# Mutating a minibinder against chorismate mutase

The target is chorismate mutase from Burkholderiales.

Target sequence: MSTIPKAQHCTTMAEVRQHIDALDECIVALVAERSDYMTQAARIKQRADQIVDLERVEFIVARVKAQAARLGAPPEILEATYRAMIDASIVYEQRTFDKIHAAQNQAGVSA

Starting binder sequence: SLEDIYKGRKKRLIELLRRAGLDEFADNLEEALEQPGEVEAFAERIAKAAEAKGLDNAKFLKQYFLALFKVKKKVKAKRAAQ

Predicted starting complex, target first:
Amino acid sequence: MSTIPKAQHCTTMAEVRQHIDALDECIVALVAERSDYMTQAARIKQRADQIVDLERVEFIVARVKAQAARLGAPPEILEATYRAMIDASIVYEQRTFDKIHAAQNQAGVSA
Amino acid sequence: SLEDIYKGRKKRLIELLRRAGLDEFADNLEEALEQPGEVEAFAERIAKAAEAKGLDNAKFLKQYFLALFKVKKKVKAKRAAQ
């Protein structure tokens, strides 16, 4: 039985794929917005040792697994997806942090 | 718990290091975490070894190790306060 909210009952794989494709457009938009907050985090943080916060990572993963379970979705899908997304997001945040702080150091040299 | 976070993230870092082809660092990870005076040097060697392989996540691996050490210190401090 499907327990995923708002999923329509499908009888063909063409229907399934059409709905998944539409959902993927929404997921991409949300992940893009999420990545913009990583850009802001890179701007706000002052030291590189603030970028990887393992307690925060574990809090996020635990929360999304619990939410998946309440919605009847497989928590293992959310855990695998979020750990990969967070790792990639931290790599992106680190690179953005380096770019921002290198530019600030160059701009401040003339003073 | 902090101890569960430490154990799970240590296991994950070992996996990340092996996937990166950095098996020597994976093998020596636990010993490095027990030597506070050598932690920064070990972290730098991780980054340099990853850079030498052309990996784009060298700084991530270094910072992951340092973050893991911070959690280890918190576990140790919590036990000392009991």

All structures here are computer models, and every effect on binding is predicted from them rather than measured.

1. What does F60M, in helix 4 of the starting binder, do? Predicted affinity is lower. F60 rests against the target's D87, I90 and V91, whereas the methionine variant cannot be placed reliably on the target. Losing the ring may cost useful packing in this setting, but there are no new contacts to confirm it. The starting design remains the running best.

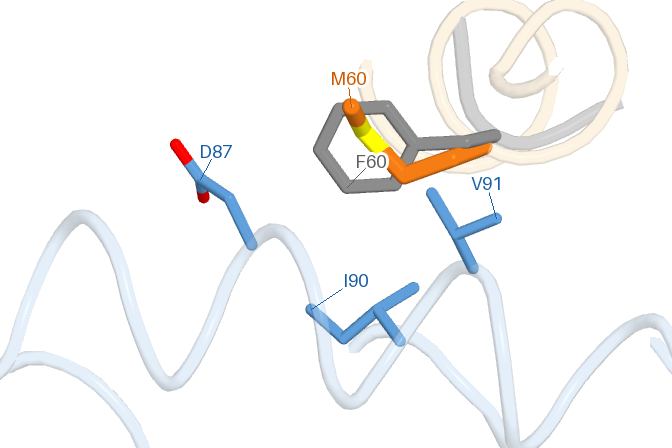
F60M is shown with the old side chain in gray, the new one in orange, and target residues D87, I90 and V91 in blue. Dashes in these pictures mark polar contacts in a single prediction; the text goes by what most predictions agree on, which may be fewer bonds.

2. What if F60M comes with I5T and R9Q in helix 1? The modelled interface improves greatly, and this variant becomes the running best. R9 forms a salt bridge with target E58 but lies near the positive target R83. Neutral Q9 avoids that repulsion, hydrogen-bonds to E58 and still touches target L54. Position 5 shifts from target E55 and E58 to L54 and E58, while M60 lies against target I90 and V91. Charge relief may contribute, though this variant cannot separate the mutations.

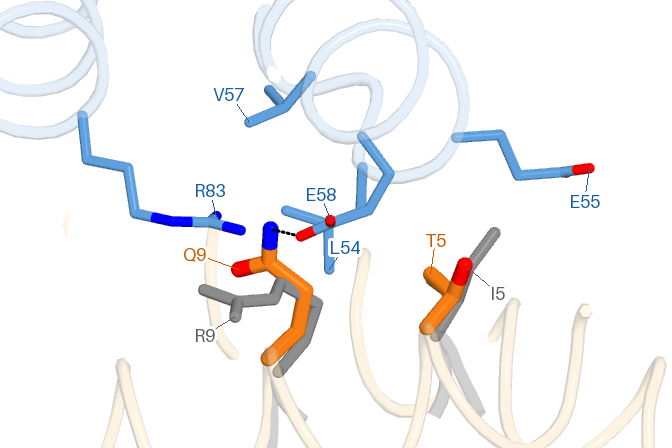
R9Q and I5T are shown with target residues L54, E55, V57, E58 and R83.

3. How does R12K, further along helix 1, compare with the running best? Computed binding goes down, so arginine stays. Both side chains form a salt bridge with target D87, but lysine loses the packing against target R83. Positive charge alone seems not to replace arginine's broad, flat tip.

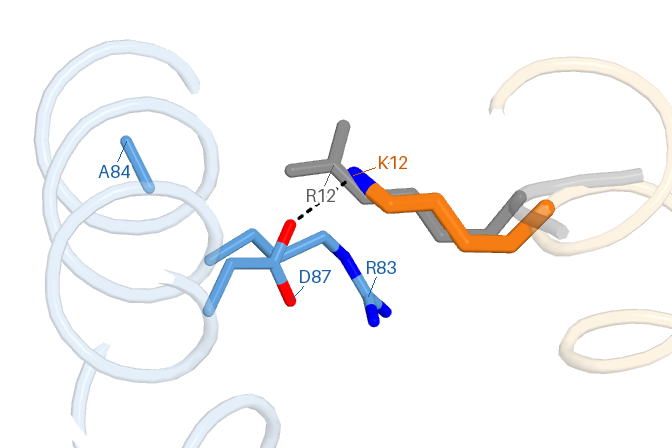
R12K appears beside target residues R83, A84 and D87.

4. What follows from Q63R in helix 4? Predicted affinity is about the same, and Q63 is kept. Arginine preserves the contacts with target A48 and V52 and adds a hydrogen bond to target Q94. Among other shifts, binder K59 stops packing against target D98, so gains and losses may cancel.

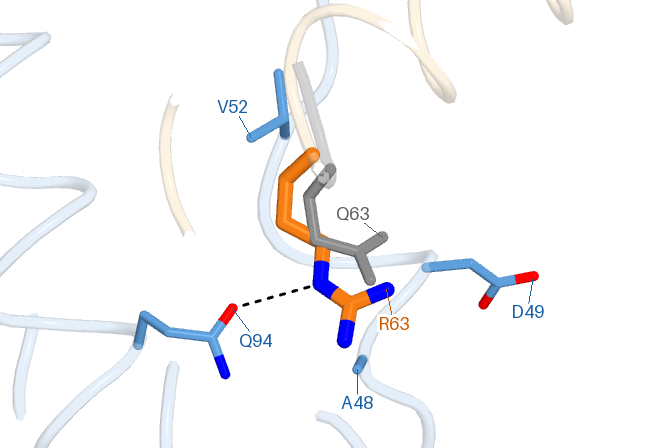
Q63R is drawn with target residues A48, D49, V52 and Q94.

5. How does the binder fare with R12W? The calculation disfavors it, and it is dropped. Tryptophan lies against target R83 and D87, but a hydrogen bond replaces the salt bridge to D87. New contacts elsewhere, including a hydrogen bond from binder Y64 to D87, apparently fail to make up for the exchange.

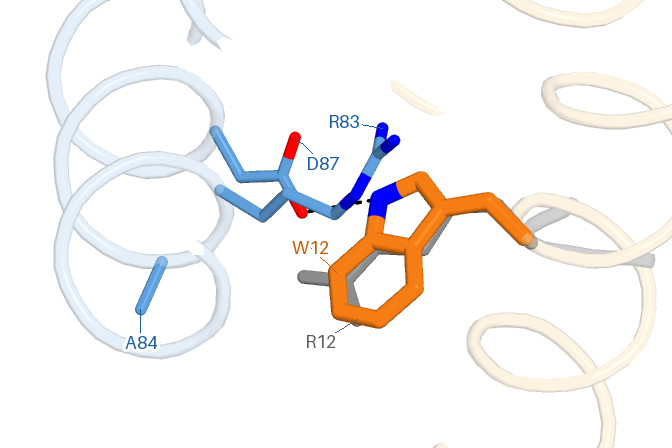
R12W is shown near target residues R83, A84 and D87.

6. What is the effect of M60R in helix 4? The modelled interface deteriorates sharply, so M60 stays. Arginine keeps the contact with target V91 but leaves I90 and pairs with target D87, while binder R12 loses its own salt bridge to D87. The mutation seems to sacrifice hydrophobic packing only to take over an acid that already has a partner.

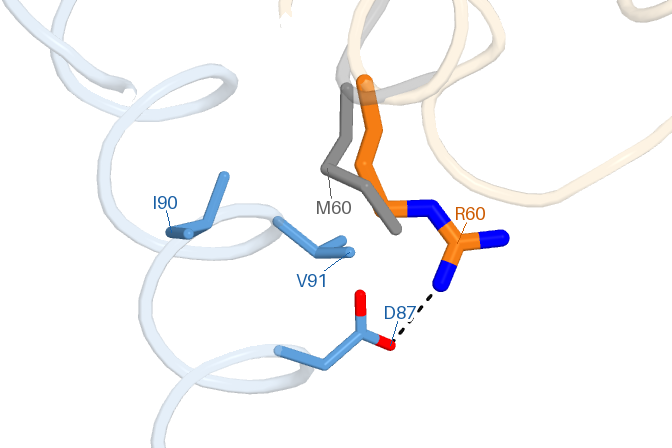
M60R appears with target residues D87, I90 and V91.

7. What happens when R12G in helix 1 joins Y64S and L68W in helix 4? Predicted affinity is far lower, and none is carried forward. In the running best, R12 engages target R83 and D87, and Y64 and L68 both touch target L54. The variant has no dependable bound arrangement. Trimming two large side chains and enlarging another could spoil the fit, but no single mutation can be blamed.

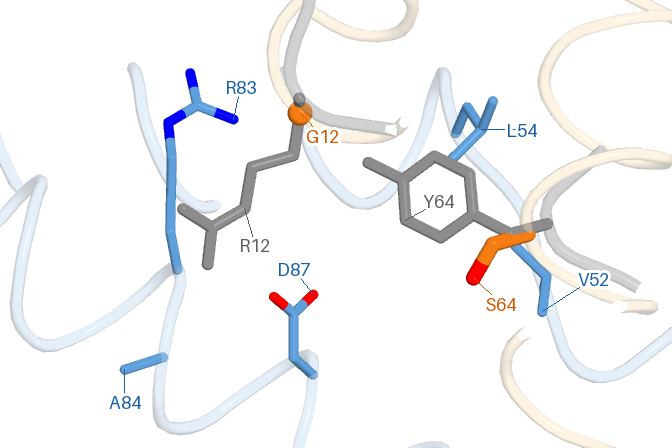
R12G and Y64S are overlaid on the earlier design's pose, with target residues V52, L54, R83, A84 and D87.

8. Where does R19A, in helix 1, leave the design? Computed binding is essentially unchanged, and R19 remains. Neither arginine nor alanine makes a lasting contact with the target here, which probably explains why removing a long, charged side chain matters so little.

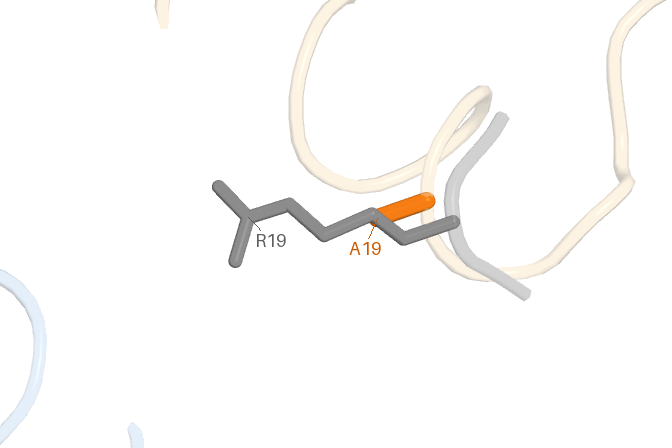
R19A is shown with no target residue near enough to draw.

9. What comes of M60F, which restores the starting residue? The calculation has no clear preference, so M60 is retained. Both residues cover target I90 and V91, and phenylalanine also reaches D87. This variant differs from the start only by I5T and R9Q, so that pair appears to account for the large gain in variant 2. It also shows that the cost of F60M in variant 1 depends on the surrounding sequence.

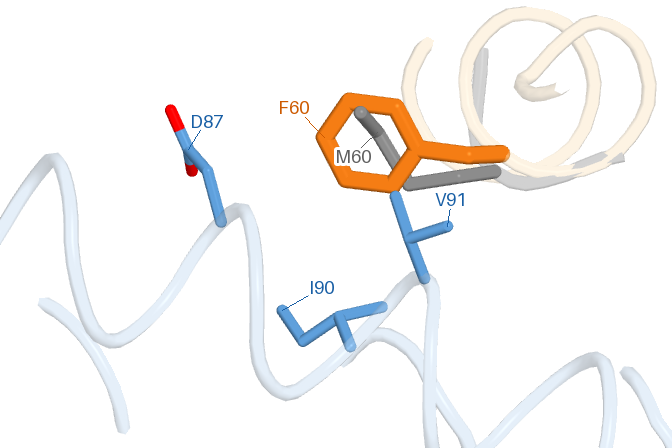
M60F is drawn beside target residues D87, I90 and V91.

10. How does G8T in helix 1 affect the design? Predicted affinity is higher, making this the running best. Glycine has no consistent contact with the target, whereas threonine rests against target E58. The added packing, and perhaps a less flexible backbone, seems to outweigh the like-charge proximity that now appears between binder R12 and target R83.

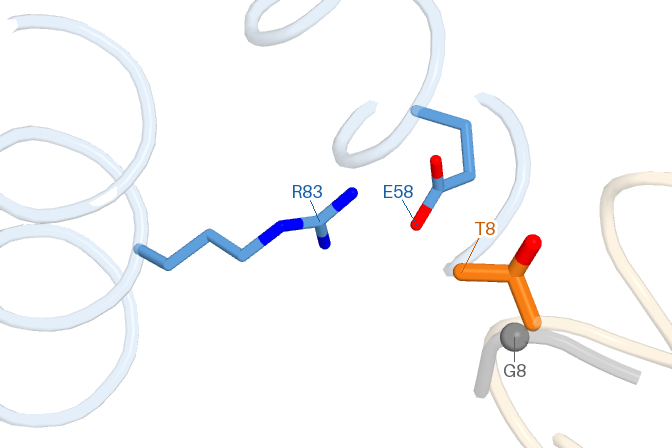
G8T appears with target residues E58 and R83.

11. What results from L16K, in the same helix? Computed binding goes up, and K16 joins the running best. Leucine only grazes target D87, but lysine forms a salt bridge with it. Unlike R60 in variant 6, K16 leaves the bridge from binder R12 intact, which may be why this extra positive charge helps.

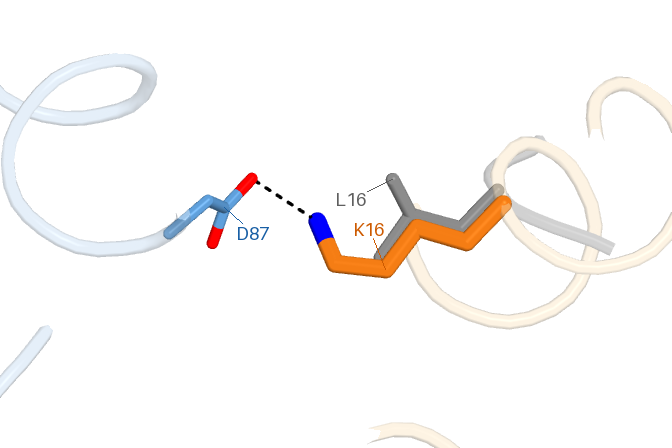
L16K is shown with target residue D87.

12. What does K70A in helix 4 do? The modelled interface is about as good as before, and K70 stays. Lysine forms a salt bridge with target D49 and a hydrogen bond to its backbone, and alanine loses both. The contacts do not explain the result, although exposed polar pairs often gain little over their interactions with water.

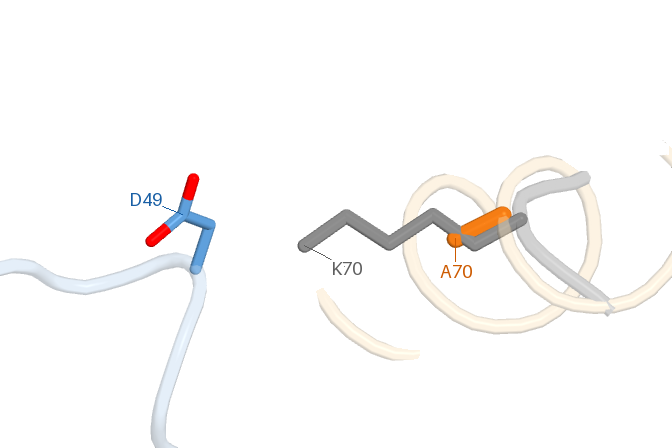
K70A is drawn next to target residue D49.

13. How do R12Y, K16N and K70H fare together? Predicted affinity hardly moves, so the running best stands. Salt bridges disappear at all three positions: Y12 instead lies against target R83 and D87 and hydrogen-bonds to D87, N16 merely brushes D87, and H70 has no regular partner. Binder M60 and Y64 gain contacts with D87, so packing and hydrogen bonds may substitute for charge pairing.

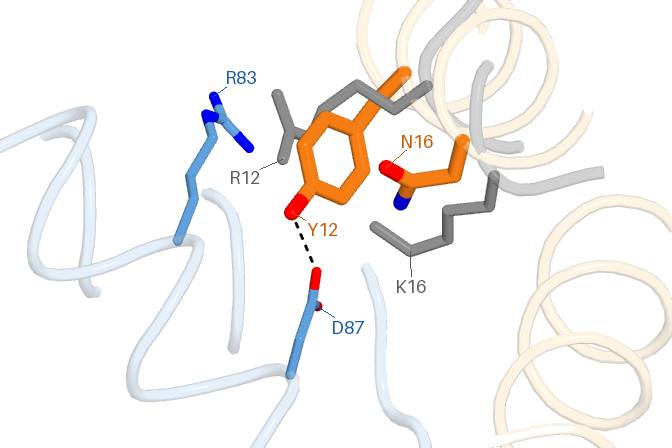
R12Y and K16N appear with target residues R83 and D87.

14. And if R12Y is combined with K59L and K70Q, both in helix 4? Computed binding again stays about level, and the mutations are set aside. Y12 touches only target R83. L59 keeps the contact with target Q94 but loses D98, and Q70 lets go of target D49. Binder Y64 may compensate by hydrogen-bonding to target D87 and settling against D87 and I90.

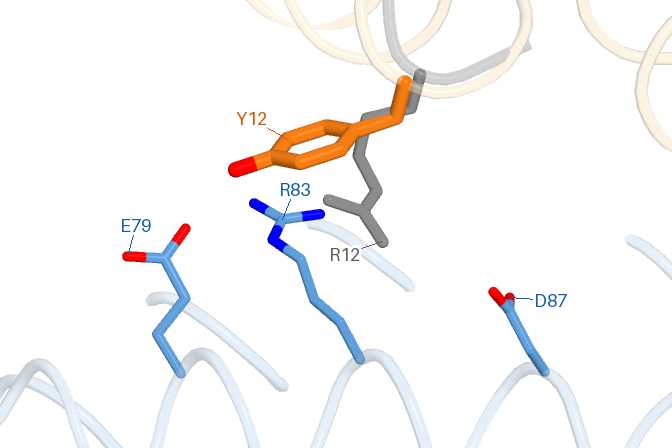
R12Y is shown among target residues E79, R83 and D87.

15. What is the outcome of the charge reversal K59E? It is neither favored nor disfavored by the calculation, and K59 is kept. Glutamate still leans on target Q94 but gives up the packing and salt bridge with target D98. Together with variant 14, this suggests that the bridge contributes little.

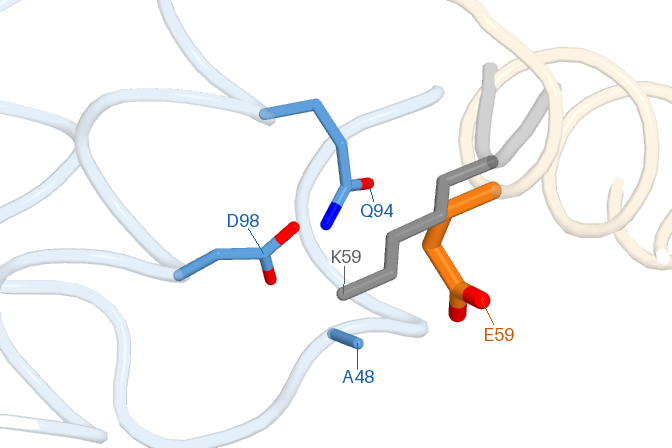
K59E is drawn with target residues A48, Q94 and D98.

16. How does the design respond to T5E in helix 1? Computed binding drops steeply, so T5 stays. Threonine fits against target L54, E55 and E58. Glutamate retains packing only with E58 and brings a negative charge close to E55. Repulsion and lost packing are the likely causes, since uncharged isoleucine and threonine both sit against this acidic patch.

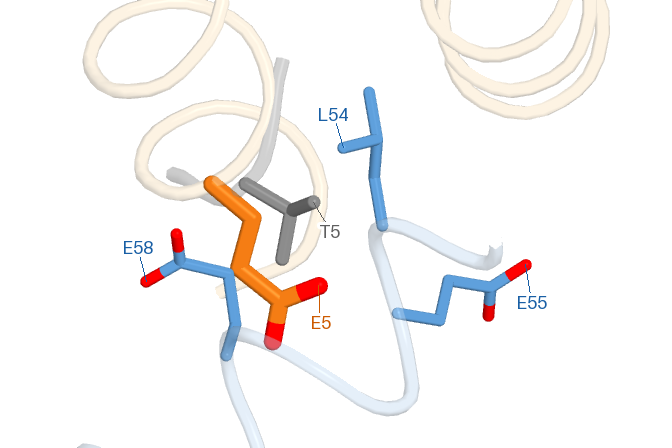
T5E appears beside target residues L54, E55 and E58.

17. What happens with T8W, a turn further along that helix? The modelled interface deteriorates, and T8 is retained. Tryptophan rests on target R83 and abandons threonine's contact with target E58. The large ring may simply not fit where threonine does.

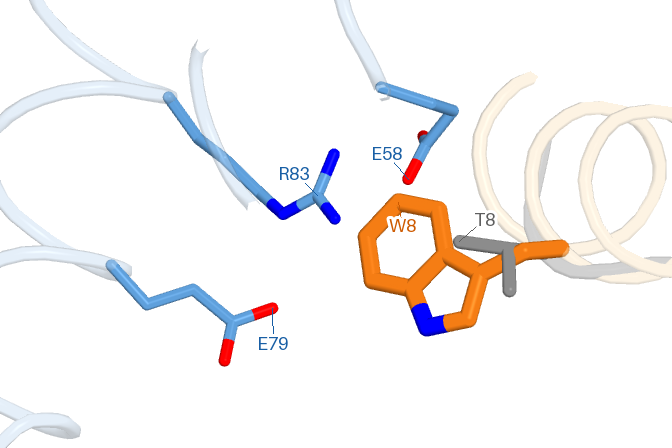
T8W is shown with target residues E58, E79 and R83.

The best design overall is variant 11, which carries I5T, G8T, R9Q, L16K and F60M. Its predicted affinity is far higher than that of the start, and its interface is modelled with confidence.

Final binder sequence: SLEDTYKTQKKRLIEKLRRAGLDEFADNLEEALEQPGEVEAFAERIAKAAEAKGLDNAKMLKQYFLALFKVKKKVKAKRAAQ

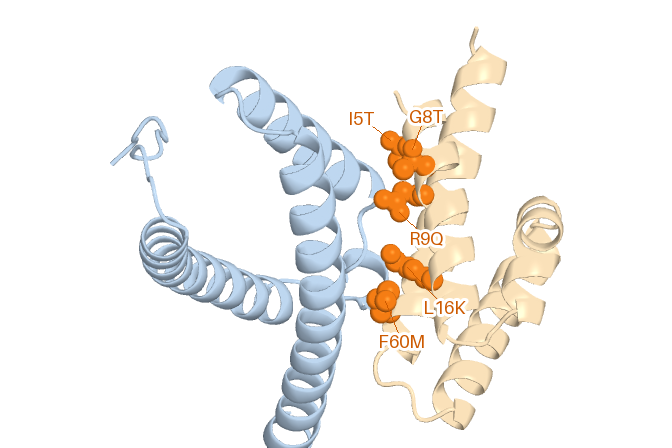
The final complex has the target in pale blue, the binder in pale orange, and side chains that differ from the start as orange spheres.

Against this target, the predictions favor uncharged side chains of modest size where binder helix 1 meets target L54, E55 and E58: threonine at positions 5 and 8, and glutamine at 9. Further along, they favor binder R12 and K16 pairing with target D87, with R12 also packing against target R83. Tyrosine at 12 is tolerated in combinations where binder Y64 also engages D87.

On helix 4, the favored designs put methionine or phenylalanine at position 60, against target I90 and V91. They also cover target V52 and L54 with binder Y64, A67 and L68, though none of these is mutated alone. The salt bridges from binder K59 and K70 appear dispensable.

The predictions argue against a negative charge at binder position 5, tryptophan at 8, lysine or tryptophan at 12, arginine at 60, and the combination of shrinking residues 12 and 64 while enlarging 68.